# Side-chain replacements in a minibinder against a cupin domain-containing protein

The starting design is a 94-residue minibinder that sits with a loop and its second and fourth helices against a cupin domain-containing protein from Pseudomonadota.

Target sequence: MIIRQAQVPPHVNAKPGWGRVDTFRLSDAGALTQFGASLQVLSPGAKASIRHWHEHVDEFLFVVSGEVTVTENDGHHTLVPGDAACWPAGIANGHTVSNRSDAPCSYLIVGTRGLDQSGHYVADPDNPDATNGRADG

Starting design: GKITKLFKKLIKLQLKLFRSPGGSENMMDVVEALKEVKKELGLKKGESLSKKEMKEFEKVAREVLKENGVKEEDIDKVVKRQKNFVTEMLENNV

Folding the sequences together gives this model.
Amino acid sequence: MIIRQAQVPPHVNAKPGWGRVDTFRLSDAGALTQFGASLQVLSPGAKASIRHWHEHVDEFLFVVSGEVTVTENDGHHTLVPGDAACWPAGIANGHTVSNRSDAPCSYLIVGTRGLDQSGHYVADPDNPDATNGRADG
Amino acid sequence: GKITKLFKKLIKLQLKLFRSPGGSENMMDVVEALKEVKKELGLKKGESLSKKEMKEFEKVAREVLKENGVKEEDIDKVVKRQKNFVTEMLENNV
Repeated sequence: MIIRQAQVPPHVNAKPGWGRVDTFRLSDAGALTQFGASLQVLSPGAKASIRHWHEHVDEFLFVVSGEVTVTENDGHHTLVPGDAACWPAGIANGHTVSNRSDAPCSYLIVGTRGLDQSGHYVADPDNPDATNGRADG
Repeated sequence: GKITKLFKKLIKLQLKLFRSPGGSENMMDVVEALKEVKKELGLKKGESLSKKEMKEFEKVAREVLKENGVKEEDIDKVVKRQKNFVTEMLENNV
């Protein structure tokens, strides 16, 4: 079944502190059940998530357009079209995706599915409201 | 009440988050719903739900999960994950 992006209505998130993120749920439009795949478009300055990793989910990101910032345990990485990020299940590499450029960027995000899958959320230096379970006075 | 409606909203958003590719598509919506819960309950930084509030959350979660196609055999496991997620987020991330 062919999925044409122009025929998939995006889910739009635009909230204070996050910027604008448009999500095209391509795998849902195609009735896929064993994994999910979405195209995400980030406006300049937007942030897609807080830092996280997954116990039971493989994650794959592929840059389609613009510059994508991936933040991992070892710092920030700028990815360009054709670059990818892989996050194997059970590896505690806390990661998040943002747009630190002055132009839109887009990427495909793919993840395996399961009803009992959950993430672990770690301290994010770019999230001033976050704590990492430490008691700071 | 209003807190029950906020719990329903949060539980639905959590389920959508857990089912999304990479578990991250609607993190923004989940964080904002947690902030609404925090504000409605008057929670301070680092605080989570009381025992009474968590009991109500669990009751609502079981209802919403059944309505959203979670198999009876999986409900306890998913409820446990949702409770742990809310605790981690309220204590550490909102």

The loop reaches the target's strands, placing Pro21 on target Gly36 and Glu25 against target Arg25. Helix 2 meets target Asn13, Lys15, Trp18 and Ile50, while helix 4 runs along target Asp116, Gln117 and Tyr121. All structures and effects on binding are computed predictions, not measurements.

Each candidate derives from the incumbent, the best design so far, and its replacements are carried forward only where stated. Residues belong to the binder unless labelled as the target's.

(1) Pro21 to Ser, Gly23 to Leu and Asn92 to Thr alter residues that respectively rest on target Gly36, graze target His54 and Tyr121, and hydrogen-bond to target Thr131. Carrying them, the binder is predicted to bind worse than the incumbent. No reliable pose emerges, but the loop may need proline's rigidity or glycine's small size.

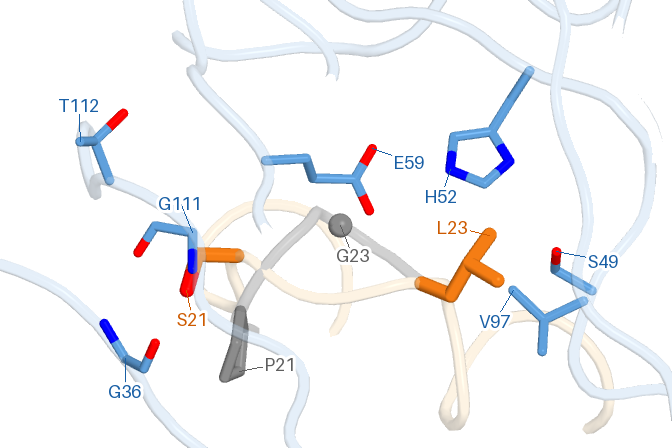
Pro21 to Ser and Gly23 to Leu are overlaid on the earlier pose near target Gly36, His52 and Glu59, with old side chains gray, new ones orange and target residues blue. Only one of the repeated predictions is pictured each time, with dashes for its possible hydrogen bonds; a bond that most other predictions lack is treated as absent in the text.

(2) Arg19 to Tyr, Glu32 to Asp and Arg81 to Asn change the partners of target Leu115, of target Lys15 and Trp18, and of target Asp116 and Gln117. The set is expected to disfavor complex formation. The candidate cannot be placed with confidence, leaving the cause open.

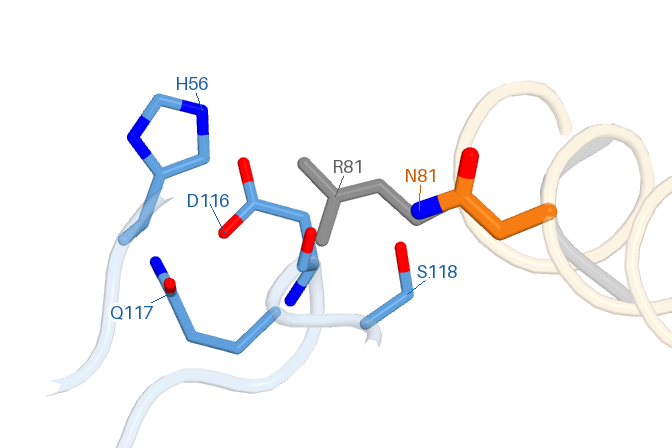
Arg81 to Asn is overlaid on the earlier pose near target Asp116 and Gln117.

(3) Arg19 to Thr, beside target Leu115, accompanies Glu25 to Leu, Asp29 to Glu and Arg81 to Leu, at salt bridges to target Arg25, Lys15 and Asp116. This variant is predicted to associate less readily than the incumbent. Its pose is uncertain, though leucine's inability to pair with charges may contribute.

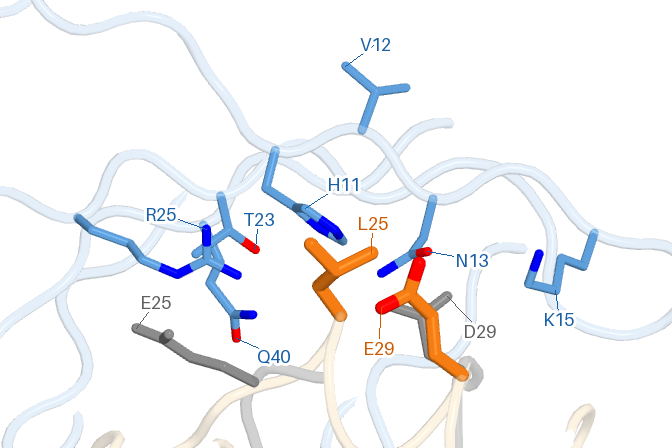
Glu25 to Leu and Asp29 to Glu are overlaid on the earlier pose near target Lys15 and Arg25.

(4) Phe18 to Asp and Ser24 to Ala alter light contacts around target Gln117 and Ser49, and Asp29 to Asn alters the partner of target Asn13 and Lys15. Predicted affinity decreases. No dependable pose is available; losing the charge opposite target Lys15 is one possible cause.

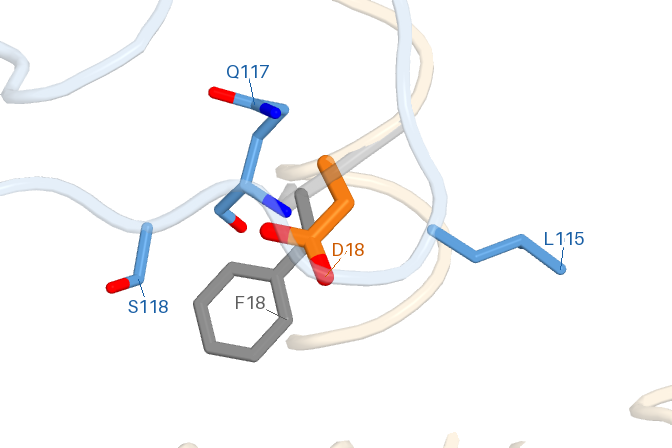
Phe18 to Asp is overlaid on the earlier pose near target Leu115, Gln117 and Ser118.

(5) Met28 to Pro changes a residue early in helix 2 that lies against target Asn13, Lys15 and Trp18. Carrying it, the binder is predicted to bind better and becomes the incumbent. Proline keeps those contacts, Pro21 gains target Ile109, and the Gly22 backbone bonds to target His52 and Glu59 instead of His54. Proline suits a helix's first turn and may steady the adjoining loop.

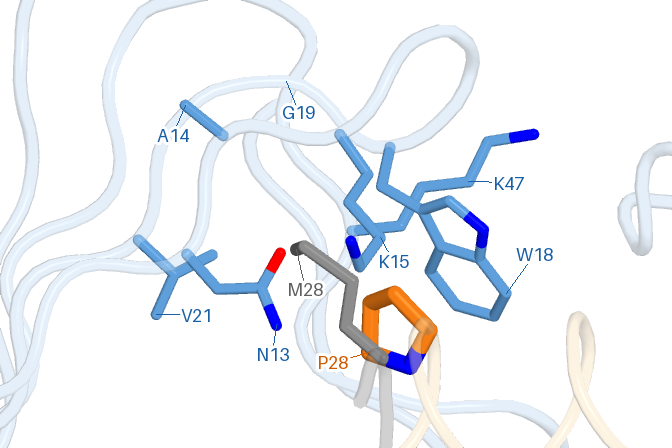
Met28 to Pro is shown with target Asn13, Lys15 and Trp18.

(6) Arg19 to Ser and Glu32 to Asp replace a residue now grazing target Arg113 and Gln117 and one paired with target Lys15. They are expected to leave complex formation about unchanged. The Ser19 backbone bonds to target Arg113 and Asp32 keeps the salt bridge, suggesting that a shorter acid suffices.

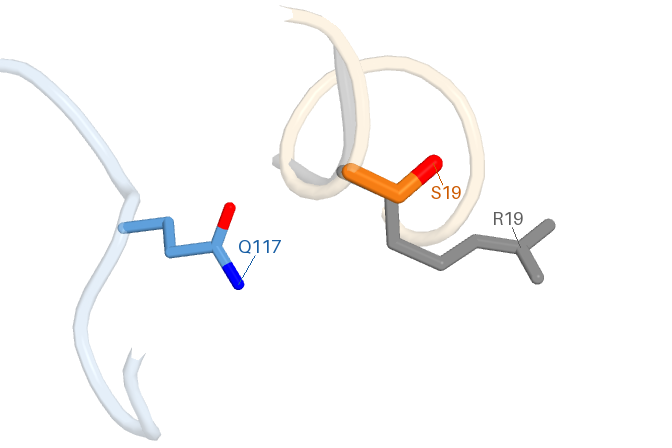
Arg19 to Ser is shown with target Gln117.

(7) Lys35 to Arg, Glu36 to Asp, Phe85 to Met and Glu88 to Asp come together. Lys35 pairs with target Asp129, Glu36 has no lasting contact, Phe85 rests on target Tyr121, and Glu88 bonds to target His120 and Tyr121. The variant is predicted to associate more readily, and all four replacements are kept. Met85 and Asp88 lie against target Tyr121, whose backbone bonds to Asp88 and now Asn92, while Arg35 has no steady partner. A closer fit around that tyrosine may outweigh the lost contacts, though no replacement is isolated.

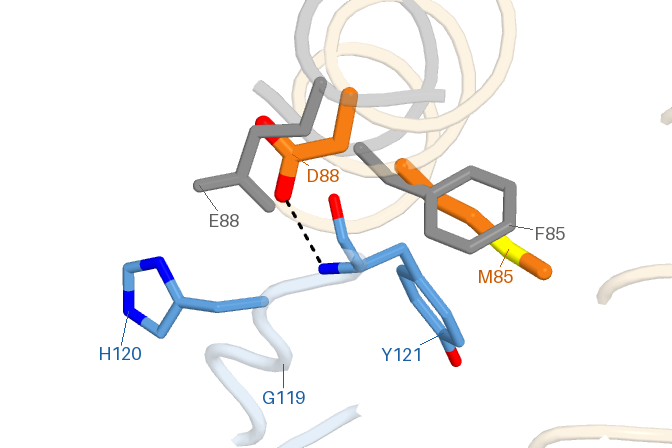
Glu88 to Asp and Phe85 to Met are shown with target His120 and Tyr121.

(8) Glu25 to Gln and Lys77 to Leu alter a salt bridge to target Arg25 and a contact with target Leu115. Predicted affinity is roughly maintained. In a shifted pose, Gln25 still lies against target His11, Thr23 and Arg25, and Leu77 meets target Leu115 and Asp116. Packing may compensate for the missing charge.

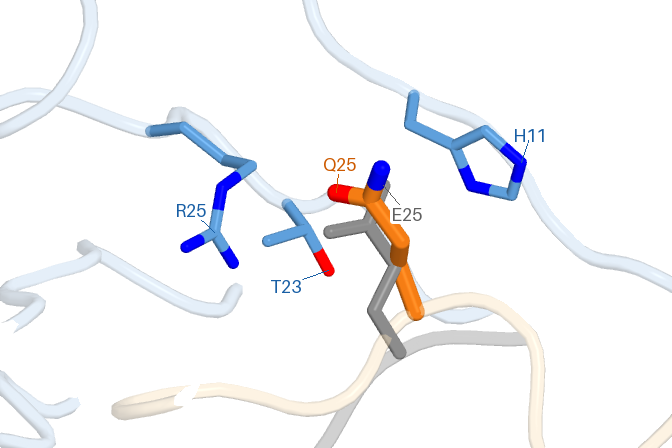
Glu25 to Gln is shown with target His11, Thr23 and Arg25.

(9) Ser24 to Glu, Glu32 to Asp, Asp74 to Tyr and Met85 to Tyr affect contacts with target Gln40, Lys15, Leu115 (faintly) and Tyr121, respectively. Carrying them, the binder is predicted to bind far worse. It has no reliable pose. Since Asp32 is tolerated in candidate 6, crowding at position 24 or 85 is more plausible as a cause.

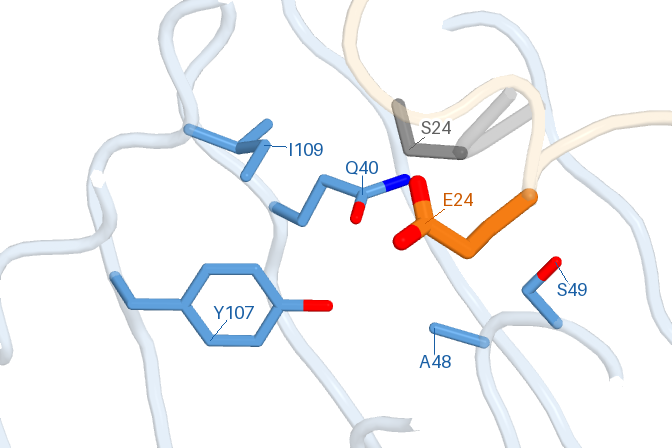
Ser24 to Glu is overlaid on the earlier pose near target Gln40, Ala48 and Ile109.

(10) Met27 to Asn changes a residue nestled among target Trp18, Ser49, Ile50 and Tyr121, while Glu32 to Asp and Arg81 to Asn change partners of target Lys15 and Gln117. The set is expected to strongly disfavor complex formation. Asn27 retains only target Ser49, Asp32 keeps its salt bridge, and Asn81 bonds to target Ser118. Lost hydrophobic packing probably matters, although Asn81 may contribute.

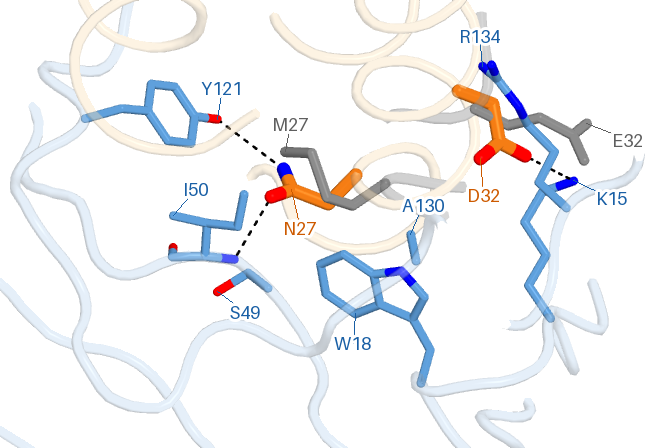
Met27 to Asn and Glu32 to Asp are shown with target Lys15, Trp18, Ile50 and Tyr121.

(11) Arg19 to Lys, Pro28 to Ala, Arg81 to Phe and Asp88 to Glu alter contacts that include target Asp28, Trp18, Gln117 and Tyr121, respectively. The variant is predicted to associate about as readily as the incumbent. The pose shifts: Ala28 keeps only target Trp18, Phe81 meets target Asp116 and Ser118, and Glu88 bonds to target His120. Gains and losses may cancel.

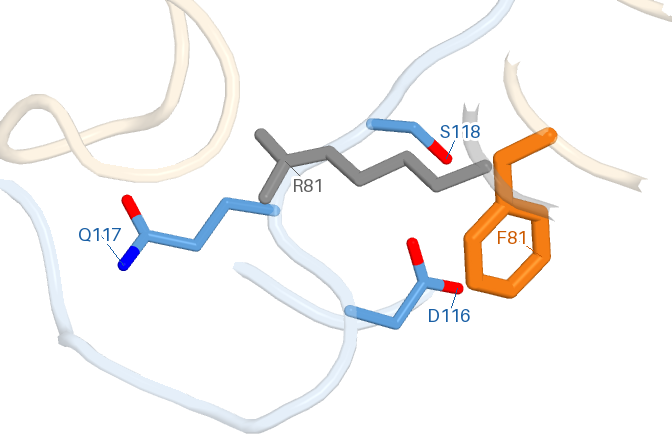
Arg81 to Phe is shown with target Asp116, Gln117 and Ser118.

(12) Met85 to Trp, Met89 to Val and Asn92 to Trp remodel the helix 4 face covering target Ile50 and Tyr121 through Ala123. Predicted affinity decreases sharply. In the shifted pose, Trp85 and Val89 lack stable contacts and Trp92 meets target Ile50. The new shapes apparently break the fit around target Tyr121.

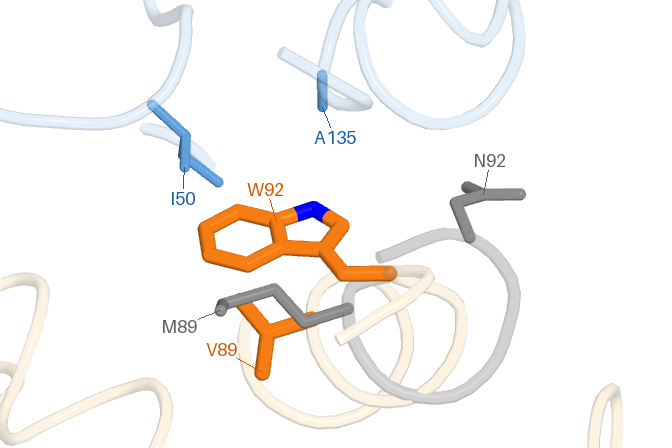
Asn92 to Trp and Met89 to Val are shown near target Ile50 and Ala135, with the old binder overlaid on the new pose.

(13) Lys2 to Leu in helix 1 and Leu15 to Lys in the loop replace residues with no persistent target contact. Carrying both, the binder is predicted to bind better and becomes the incumbent. Neither new residue engages the target, and Arg81 releases target Gln117, so the contacts do not explain the gain.

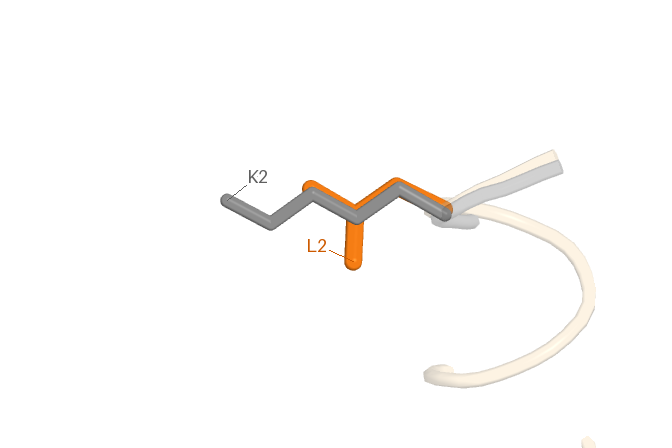
Lys2 to Leu is shown with no target residue close enough to draw.

(14) Gly23 to Thr, Lys45 to Glu and Val94 to Trp alter loop positions. Gly23 grazes target Ser49 and Glu59, Lys45 has no steady partner, and Val94 brushes target Thr131. The set is expected to strongly disfavor complex formation. Thr23 reaches target Gln40 and Ile109 and Trp94 reaches target Ile50, but Pro21 loses target Gly36, Ala37 and Ile109. Bulk at position 23 may lever the proline off the strands.

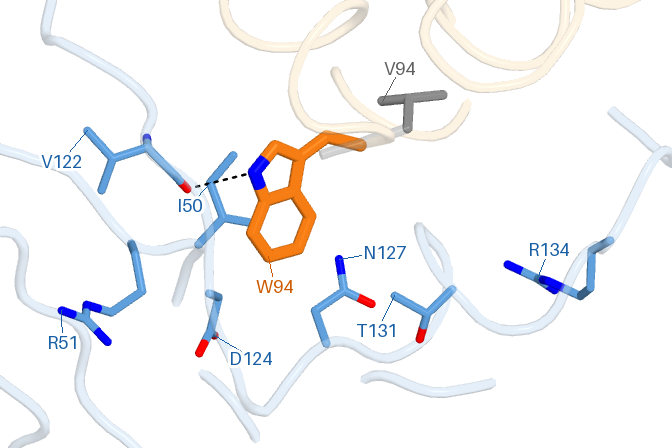
Val94 to Trp is shown with target Ile50, Val122, Asp124 and Asn127.

(15) Lys16 to Asp, Arg19 to Pro and Glu91 to Lys replace residues whose only steady contact is the Arg19 backbone bond to target Arg113. Predicted affinity increases, and all three are kept. Asp16 forms a salt bridge with target Arg25, Ser20 also meets that arginine, and Phe18 settles against target Arg113 and Gln117. A less positive loop plausibly suits these arginines, though the individual effects are unresolved.

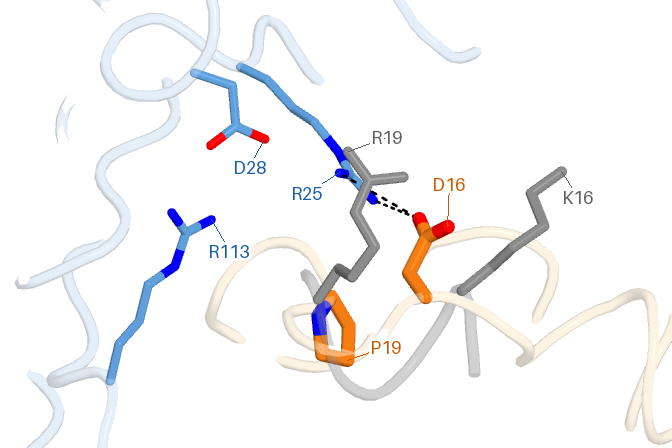
Arg19 to Pro and Lys16 to Asp are shown with target Arg25, Asp28 and Arg113.

(16) Pro21 to Trp, Pro28 to Ile, Met89 to Val and Asn93 to Thr come together. Pro21 sits on target Gly36 and Ile109 through Gly111, Pro28 on target Asn13, Lys15 and Trp18, and the other two touch target Ile50. The variant is predicted to associate far less readily. The pose shifts, Trp21 moves to target Gln117, Val89 loses target Ile50, and the Asp16 salt bridge breaks. Tryptophan may be too large for the proline's site, among other possible causes.

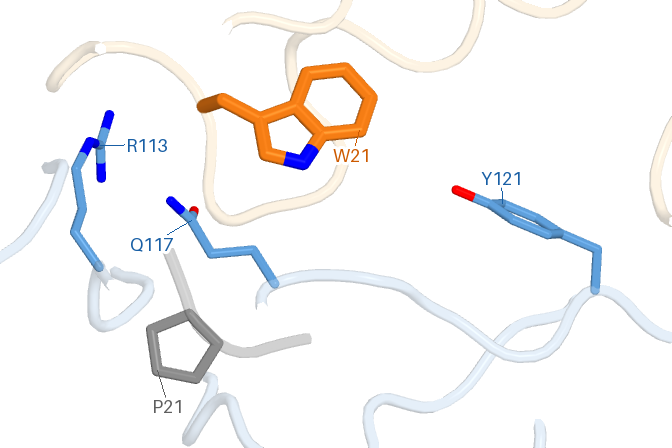
Pro21 to Trp is shown near target Arg113, Gln117 and Tyr121, with the old binder overlaid on the new pose.

(17) Pro28 to Thr, Lys45 to Arg and Met89 to Val replace residues touching target Asn13, Lys15 and Trp18, grazing target Asn132, and covering target Ile50 and Tyr121, respectively. Carrying them, the binder is predicted to bind far worse. Thr28 loses target Lys15, Arg45 reaches target Asp129 and Thr131, and Val89 keeps its partners. The pose shifts, and the loop gives up contacts with target Arg25 and Arg113, perhaps because branched side chains at 28 or 89 reseat the helices.

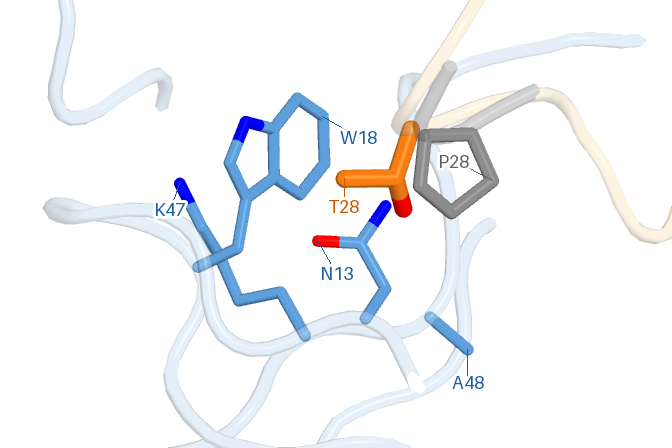
Pro28 to Thr is shown near target Asn13 and Trp18, with the old binder overlaid on the new pose.

The best design is candidate 15, which has a confidently modelled interface and is predicted to bind far better than the start. It carries Leu2, Lys15, Asp16, Pro19, Pro28, Arg35, Asp36, Met85, Asp88 and Lys91.

Final design: GLITKLFKKLIKLQKDLFPSPGGSENMPDVVEALRDVKKELGLKKGESLSKKEMKEFEKVAREVLKENGVKEEDIDKVVKRQKNMVTDMLKNNV

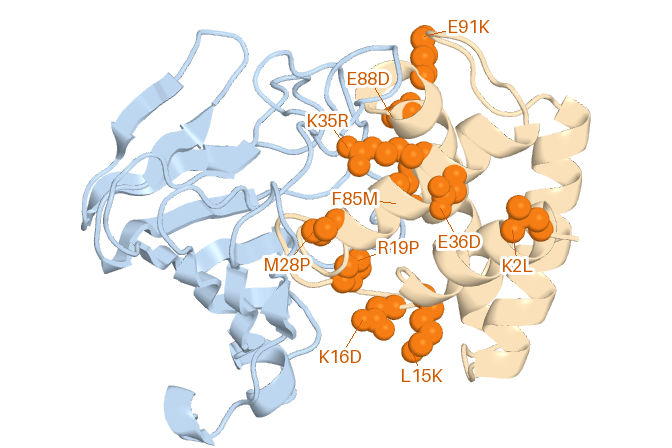
The final complex is shown with the target pale blue, the binder pale orange and side chains that differ from the start as orange spheres.

The predictions favor a compact loop against the target's strands, with Pro21 on target Gly36 and Ile109, small residues at 22 through 24, and Asp16 and Glu25 facing target Arg25. In helix 2 they favor hydrophobic Met27 and Val31 on target Trp18 and Ile50, an acid at 29 opposite target Lys15, and Pro28, the only replacement shown to help on its own. In helix 4 they favor flexible, nonpolar Met85 and Met89 around target Tyr121, with Asp88, Asn92 and Asn93 bonding to the nearby target backbone. Position 19 tolerates several side chains, and position 32 accepts either acid.

The predictions disfavor added bulk at 21, 23 and 24, a short polar residue at 27, tyrosine or tryptophan at 85, and valine at 89. Each of these cautions rests on combined replacements, so none is established individually.